# A Nanobody Against Intraflagellar Transport Protein 122: Predict Each Swap

This target has only one tryptophan, and it lies in the patch that the nanobody is modelled against. Aromatic surface is one feature of the site; charge is another. The target is the intraflagellar transport protein 122 homolog from Ecdysozoa, part of the machinery that carries cargo inside cilia.

Target sequence: MNISEGSCVYDLAFKPDGSQLLVAAGTRVLVYDSTEGTLLHSLKGHKDLVYAVAFSHDGEKFASGSADKSVIIWTEEHEGTLKYT

Starting nanobody: QVQLVESGGGLVQPGGSLRLSCAASGFTSSLKVMAWFRQAPGKEREGVSWLNISSGSTTYVDSVKDRFTISRHNANNTVYLQMNMLKPEDTAIYYCAADRGYIAQPRAEDFDYWGQGTQVTVSS

Predicted structure:
């Protein structure tokens, strides 16, 4: 599994079905294929370190939390909605 | 590897309209987001509108809602910004931007590909 250059990993989360891995790396959320270890998507929107990621129980959405005091809810189509805490 | 070319800028009177175009060429099939930014003299570059290519979702900053419309031509990877009811404060250089990653909100630093910009001037 290849991680983006120059970024520390602060959190990991597997999709409930085990098919994907979320990685909190720097200001990004990275989505990997769990079997192949390939990067599928890079998700941008946080202004500071991402320190938490989690899938919803059914795996249809996931959330990312950041030192910028925000949470983004990401849909299956990777549409991000910014939420402040 | 991706080139963006803006057109359609110009001088217009308050209350007028312009349509900006952004043509994307090169390896465009992996683009996920296209956006418009603007920079007025003495101000920071700000996002105006963006489009998620996968979902078709469009977003606008509050100052242009109901006046500007972002749209996309399916076949040509061309994105438009229809600007209606233009005001002097809309005067700026307008930039097209694109990225291969998904972006929750537009920040200039998140976009890898940029056009050269097209001037829009709104004055009487």
């Amino acid at each position: 599994m290849n991680i983006s250059e120059g970024s520390c990993v602060y959190d990991l989360a597997f999709k409930p079905d085990g098919s994907q891995l979320l990685v909190a790396a720097g200001t990004r959320v990275l989505v990997y294929d769990s079997t192949e270890g390939t990067l599928l998507h890079s998700l941008k929107g946080h202004k500071d370190l991402v320190y938490a990621v989690a899938f919803s129980h059914d795996g249809e959405k996931f959330a990312s939390g950041s030192a910028d005091k925000s949470v983004i809810i990401w849909t299956e189509e990777h549409e991000g909605t910014l939420k402040y805490t | 590897q991706v080139q963006l070319v803006e057109s359609g800028g110009g001088l217009v009177q308050p209350g007028g309209s312009l349509r900006l175009s952004c043509a994307a060429s090169g390896f465009t099939s992996s683009l996920k987001v296209m956006a418009w930014f603007r920079q007025a003299p003495g101000k920071e570059r700000e996002g105006v509108s963006w489009l998620n290519i996968s979902s078709g979702s469009t977003t606008y900053v509050d100052s242009v809602k109901d006046r500007f419309t972002i749209s996309r031509h399916n076949a040509n990877n061309t994105v438009y910004l229809q600007m209606n009811m233009l005001k002097p404060e809309d005067t700026a250089i307008y930039y097209c931007a694109a990225d291969r990653g998904y972006i929750a909100q537009p920040r200039a630093e998140d976009f890898d590909y940029w056009g050269q910009g097209t001037q829009v001037t709104v004055s009487s």

Numbering simply counts along each chain. The tryptophan is W74, in a strand with I72. Nearby are three basic residues (R28, K44, K47), two acidic ones (E77, E79) and two histidines (H41, H78). The nanobody meets them with its variable loops, chiefly CDR2 and CDR3.

All structures and all effects on binding described here are computed by a prediction model; none is measured in a laboratory. Each trial changes the reference, meaning the best design so far.

## Trial 1: G101D

What happens when G101, in the middle of the binder's CDR3, becomes aspartate? The starting design has no reliably modelled placement on the target, so the glycine has no contacts to describe.

Prediction: the swap is predicted to boost binding by a large margin, and G101D joins the reference. D101 forms a salt bridge with the target's R28 and lies against S42 and K44. The likely reason is charge: an acid now faces a basic patch.

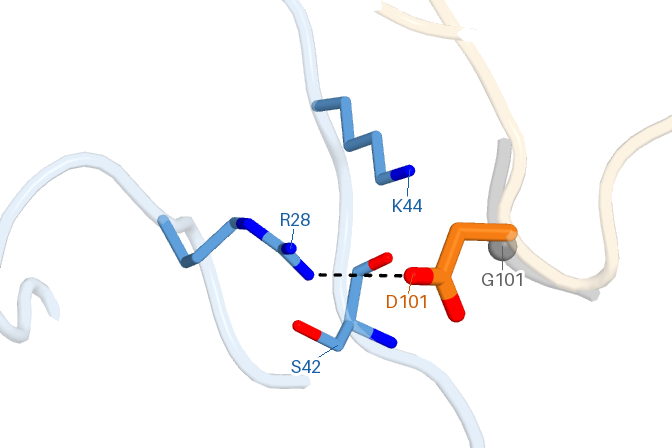
Close-up of G101D with the target's R28, S42 and K44; the old side chain is gray, the new one orange and the target's residues blue. Throughout, dashed lines are the polar contacts of just the one model drawn; the text counts only contacts that most of the models share.

## Trial 2: A104F

A104, also in CDR3, shares a backbone-to-backbone hydrogen bond with the target's K44 and rests against I72, W74 and G80. Does phenylalanine suit this spot?

Prediction: A104F underperforms in silico, so the reference keeps alanine. F104 retains all of those contacts and adds T81 and L82. The contact list therefore doesn't explain the drop; one inference is that the larger ring fits less comfortably.

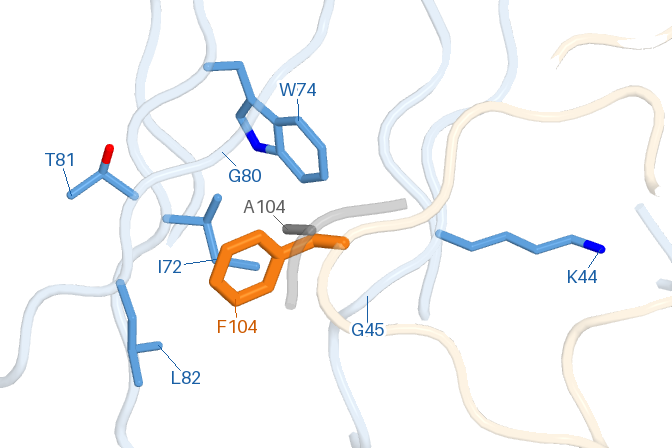
Close-up of A104F with the target's K44, G45, I72, W74, G80, T81 and L82.

## Trial 3: I103R/R107P

Two CDR3 positions change together. I103 lies against the target's K44, and R107 sits beside K47, which carries the same charge. What do arginine at 103 and proline at 107 do?

Prediction: the pair is predicted to destabilize the complex severely, and the reference is unchanged. The model loses a trustworthy placement, so no new contacts can be read. Arginine near K44 probably adds repulsion, but the two effects can't be separated.

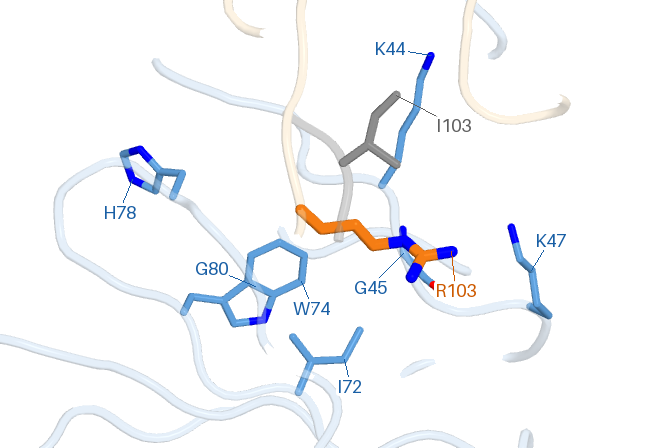
Close-up of I103R with the target's K44, G45, K47, I72, W74, H78 and G80.

## Trial 4: N52Y/A104M

N52, in CDR2, hydrogen-bonds to the target's E79 and lies against it. A104 keeps its backbone bond to K44 and its contacts with I72, W74 and G80. What if they become tyrosine and methionine?

Prediction: this pair underperforms in silico by a wide margin, and neither swap is kept. Again the modelled placement is unreliable. Both newcomers are bulkier than the residues they replace, which may be the trouble, though either could be responsible.

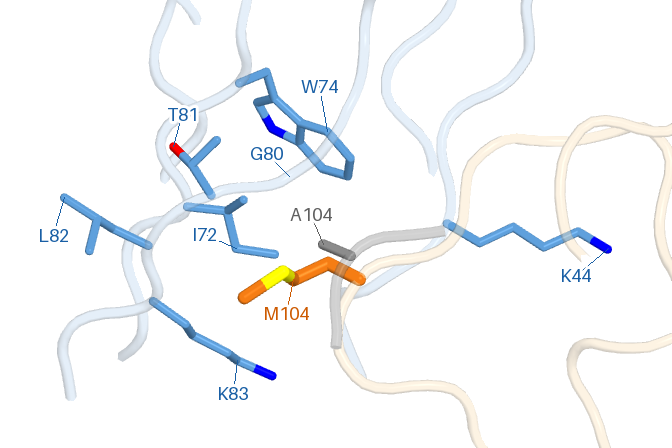
Close-up of A104M with the target's K44, I72, W74, G80, T81, L82 and K83.

## Trial 5: D101L

D101 bridges to the target's R28 and touches S42 and K44. Could leucine, similar in size but greasy, do the job?

Prediction: D101L is predicted to diminish binding drastically, and aspartate stays. The complex no longer has a dependable pose. Leucine carries no charge to pair with R28, which is the likely reason.

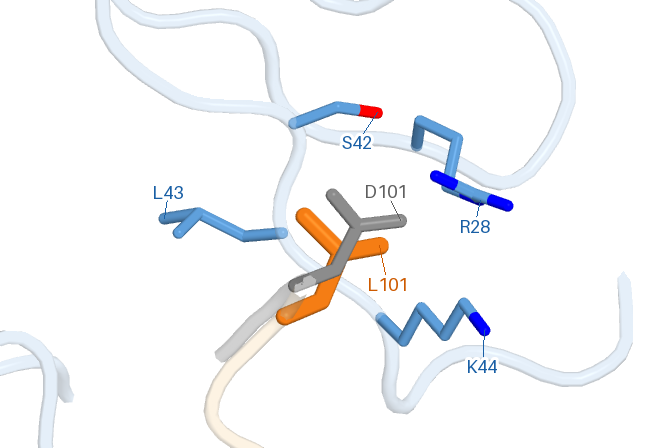
Close-up of D101L, laid onto the earlier design's pose, with the target's R28, S42, L43 and K44.

## Trial 6: Q105E

Q105, next along CDR3 from A104, rests against the target's L82. What does exchanging its neutral amide for a negative charge do?

Prediction: the swap is predicted to destabilize the complex, and the reference retains glutamine. E105 still touches L82, so the contacts show no clear cause. Perhaps a charge is simply less at ease than an amide beside a nonpolar leucine.

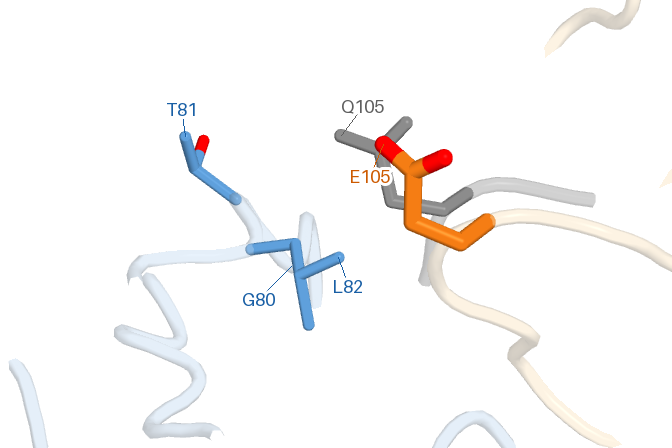
Close-up of Q105E with the target's G80, T81 and L82.

## Trial 7: D101W

Position 101 returns, with D101 still paired to the target's R28 and lying near S42 and K44. Can a broad aromatic ring take over?

Prediction: D101W underperforms in silico, and heavily; D101 remains. No trusted pose survives to show where the ring goes. As with leucine, the missing negative charge is the simplest inference.

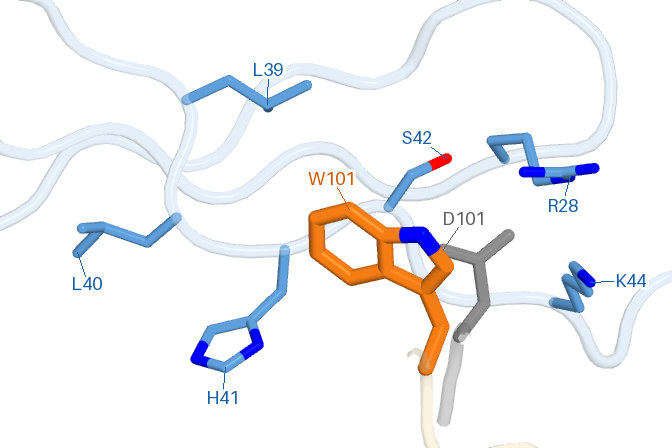
Close-up of D101W with the target's R28, L39, L40, H41, S42 and K44.

## Trial 8: N52T

In CDR2, N52 hydrogen-bonds to the target's E79 and lies along it. How does threonine compare?

Prediction: binding is predicted to stay about the same, so the swap isn't adopted. T52 loses the hydrogen bond but still rests against E79. Its similar size may preserve enough of the contact.

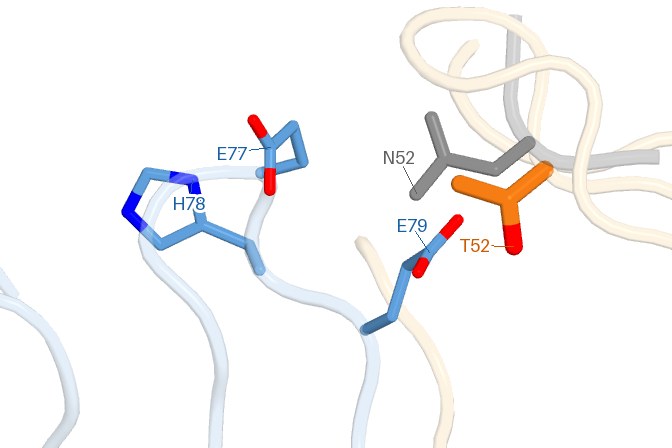
Close-up of N52T with the target's E77, H78 and E79.

## Trial 9: R107Q

R107, in CDR3, lies against the target's K47, positive beside positive. What follows when glutamine replaces it?

Prediction: R107Q outperforms the reference in silico and is carried forward. Q107 has only marginal contact with K47, while the binder's D110 now forms a salt bridge with that lysine. Relief from like-charge repulsion is the likely reason.

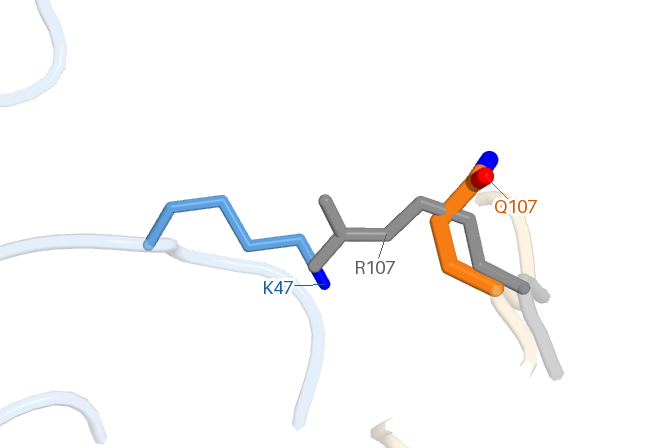
Close-up of R107Q with the target's K47.

## Trial 10: I103Q

I103 lies against the target's K44. Would glutamine, polar but uncharged, serve here?

Prediction: I103Q is predicted to diminish binding greatly, and isoleucine stays. The model offers no reliable placement. The spot may need a nonpolar side chain, one that can rest along the carbon chain of the lysine.

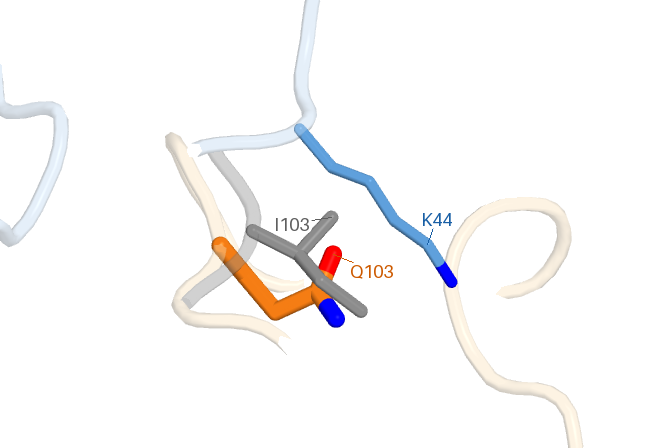
Close-up of I103Q with the target's K44.

## Trial 11: D99S

D99, near the start of CDR3, forms a salt bridge with the target's K44. What if it becomes serine, smaller and neutral?

Prediction: the swap is predicted to destabilize the complex, and the reference holds. S99 has little more than glancing contact with K44. Loss of the charge pair is the probable cause.

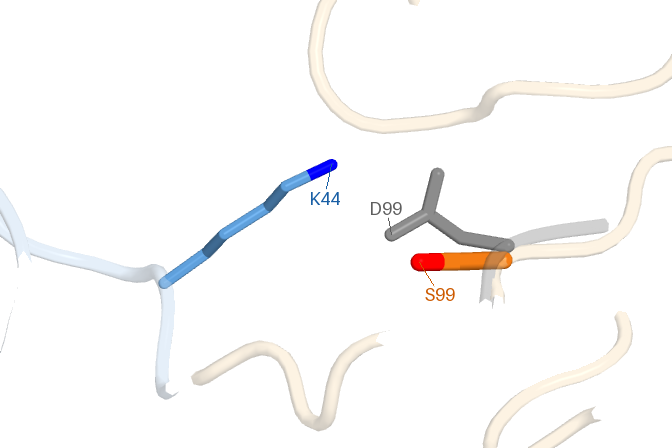
Close-up of D99S with the target's K44.

## Trial 12: N52S

In the current reference, the side chain of N52 hydrogen-bonds to the target's E79 and to the backbone of E77, and it also lies against E79. Can serine stand in?

Prediction: N52S underperforms in silico, so asparagine remains. S52 has only slight contact with E79, and the binder's neighboring S55 loses its contact with E77. Serine is smaller than asparagine or threonine, and probably too short here.

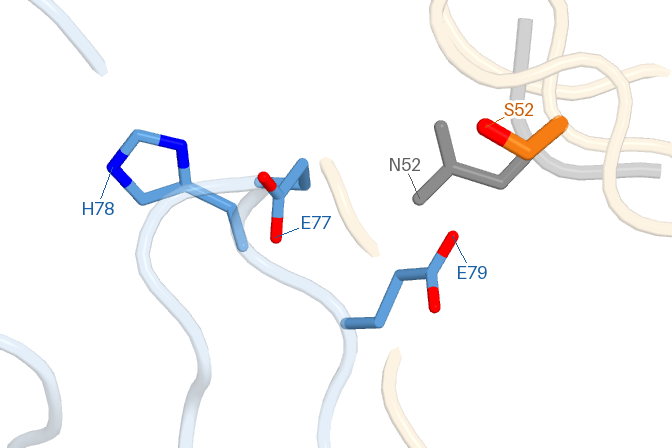
Close-up of N52S with the target's E77, H78 and E79.

## Trial 13: S55N/Y102L

S55, in CDR2, touches the target's E77 and E79 and hydrogen-bonds to E79. Y102, in CDR3, lies against H41, L43 and H78 and shares a backbone-to-backbone bond with K44. What do asparagine and leucine do?

Prediction: the pair is predicted to diminish binding, and neither swap is kept. L102 keeps the contacts of Y102, and N55 keeps only its hydrogen bond. Elsewhere on the binder, K32 gains hydrogen bonds to H41 and the backbone of L40, but N52 loses its bond to the E77 backbone and its packing against E79. That weakened CDR2 contact may matter, though the blame can't be divided.

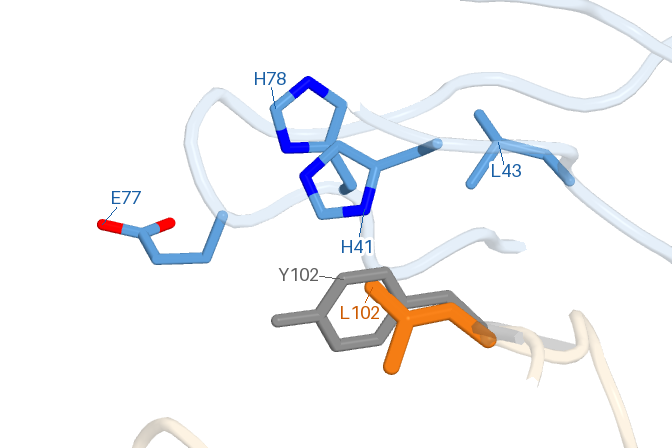
Close-up of Y102L with the target's H41, L43, E77 and H78.

## Trial 14: E109W

E109, late in CDR3, only grazes the target's K47. Does tryptophan make better use of the position?

Prediction: the complex is predicted to be strongly destabilized, and glutamate stays. W109 does rest against K47, yet the binder's D110 loses its salt bridge with the same lysine. Less negative charge near K47 is the likely cost.

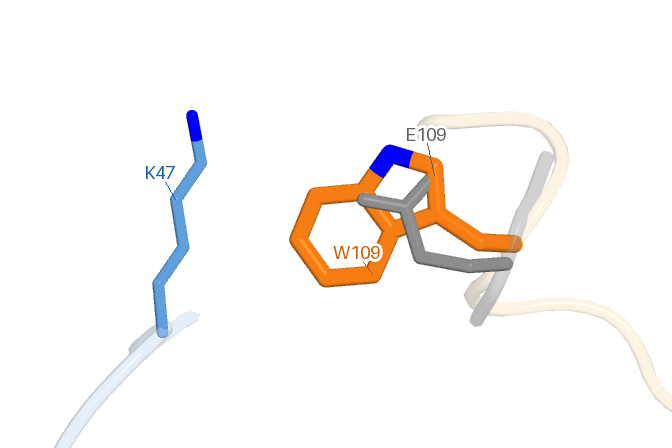
Close-up of E109W with the target's K47.

## Trial 15: S57N/Q105A

S57, in CDR2, makes faint contact with the target's E79, while Q105 rests against L82. What if they become asparagine and alanine?

Prediction: the pair outperforms the reference in silico, and both swaps are carried forward. N57 now lies against E79, whereas A105 has no steady contact with the target. The longer, polar asparagine may help by reaching E79, but no trial separates the two swaps.

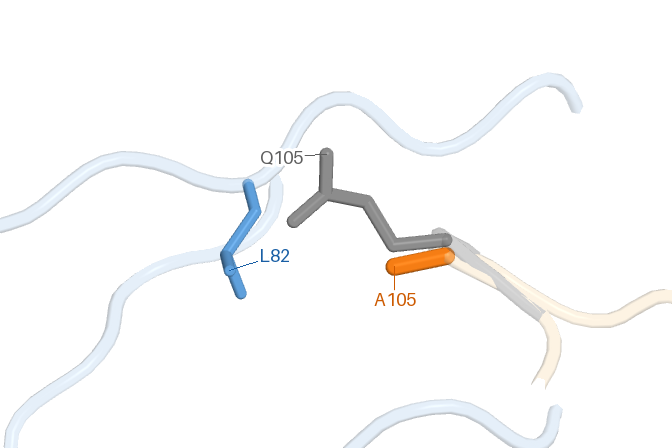
Close-up of Q105A with the target's L82.

## Trial 16: A104R

A104 still shares its backbone bond with the target's K44 and rests against I72, W74 and G80. How does a long, positive side chain fare?

Prediction: A104R is predicted to diminish binding severely, and alanine remains. The modelled pose is no longer dependable. Arginine is both large and charged like K44, so either property could explain the loss.

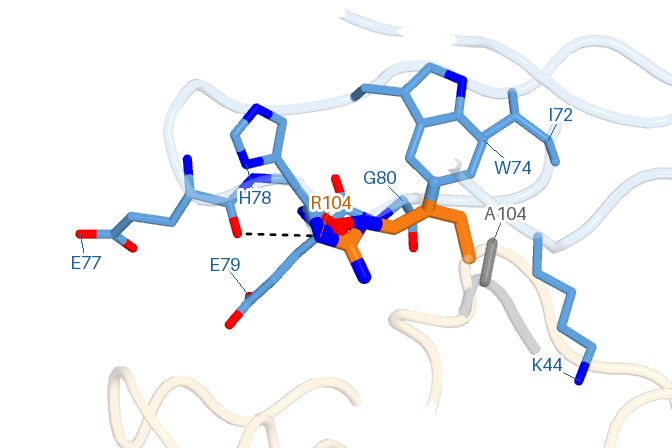
Close-up of A104R with the target's K44, I72, W74, E77, H78, E79 and G80.

## Trial 17: D99W

D99 holds its salt bridge with the target's K44. Can tryptophan replace charge with aromatic contact?

Prediction: D99W underperforms in silico by a large margin, and the reference stands. W99 lies against K44, but the binder's D101 loses its salt bridge with R28 and its contact with K44, turning to H41 and the backbone of S42. The lost acid at 99 is the likely root.

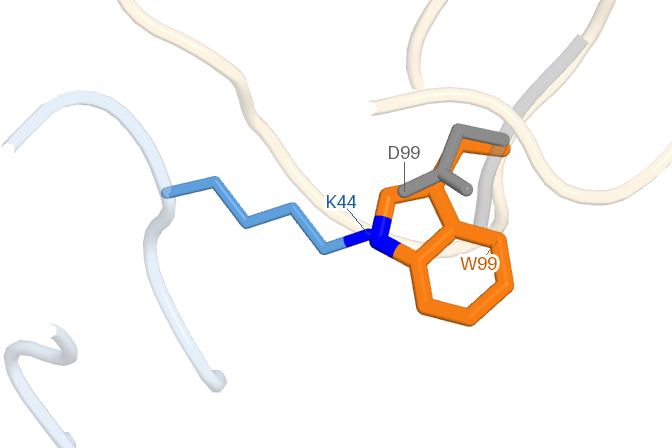
Close-up of D99W with the target's K44.

## The final design

The best design carries G101D, R107Q, S57N and Q105A. It is predicted to bind far better than the start, with moderate confidence in the modelled interface.

Final nanobody: QVQLVESGGGLVQPGGSLRLSCAASGFTSSLKVMAWFRQAPGKEREGVSWLNISSGNTTYVDSVKDRFTISRHNANNTVYLQMNMLKPEDTAIYYCAADRDYIAAPQAEDFDYWGQGTQVTVSS

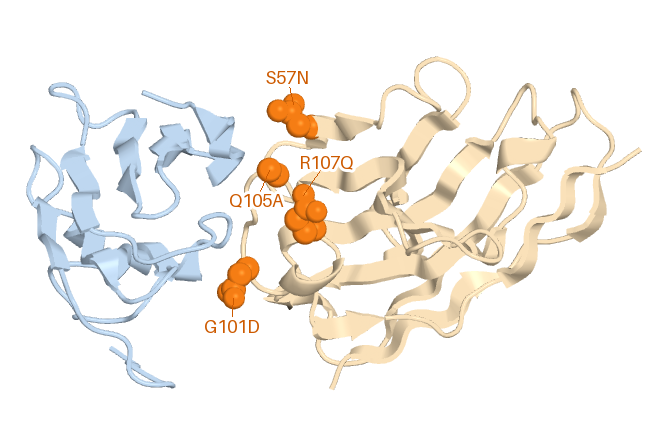
The whole final complex, with the target pale blue, the binder pale orange and the side chains that differ from the start as orange spheres.

## What this target wants from a binder

The predictions favor acids in CDR3 facing the target's basic patch. D101 pairs with R28, and D99 and D112 pair with K44. Neutral replacements at 99 and 101 all do worse, though glutamate is untested at both and D112 is never varied. Near K47, the predictions favor removing the arginine at 107 and keeping E109. The D110 bridge to K47 seen along the way is absent from the final model, where the backbone of D110 bonds to K44 instead.

Between the charges, they favor a nonpolar residue at 103 and a small one at 104, beside I72 and W74. Every larger side chain tried at 104 loses, although methionine is tested only alongside another swap. Y102 touches H41, L43 and H78, but its own worth is unresolved.

In CDR2, they favor polar side chains with enough reach for E77 and E79: asparagine at 52, where threonine is about equal and serine falls short, and perhaps asparagine at 57. At 105, a negative charge is best avoided; alanine is acceptable at least when paired with S57N.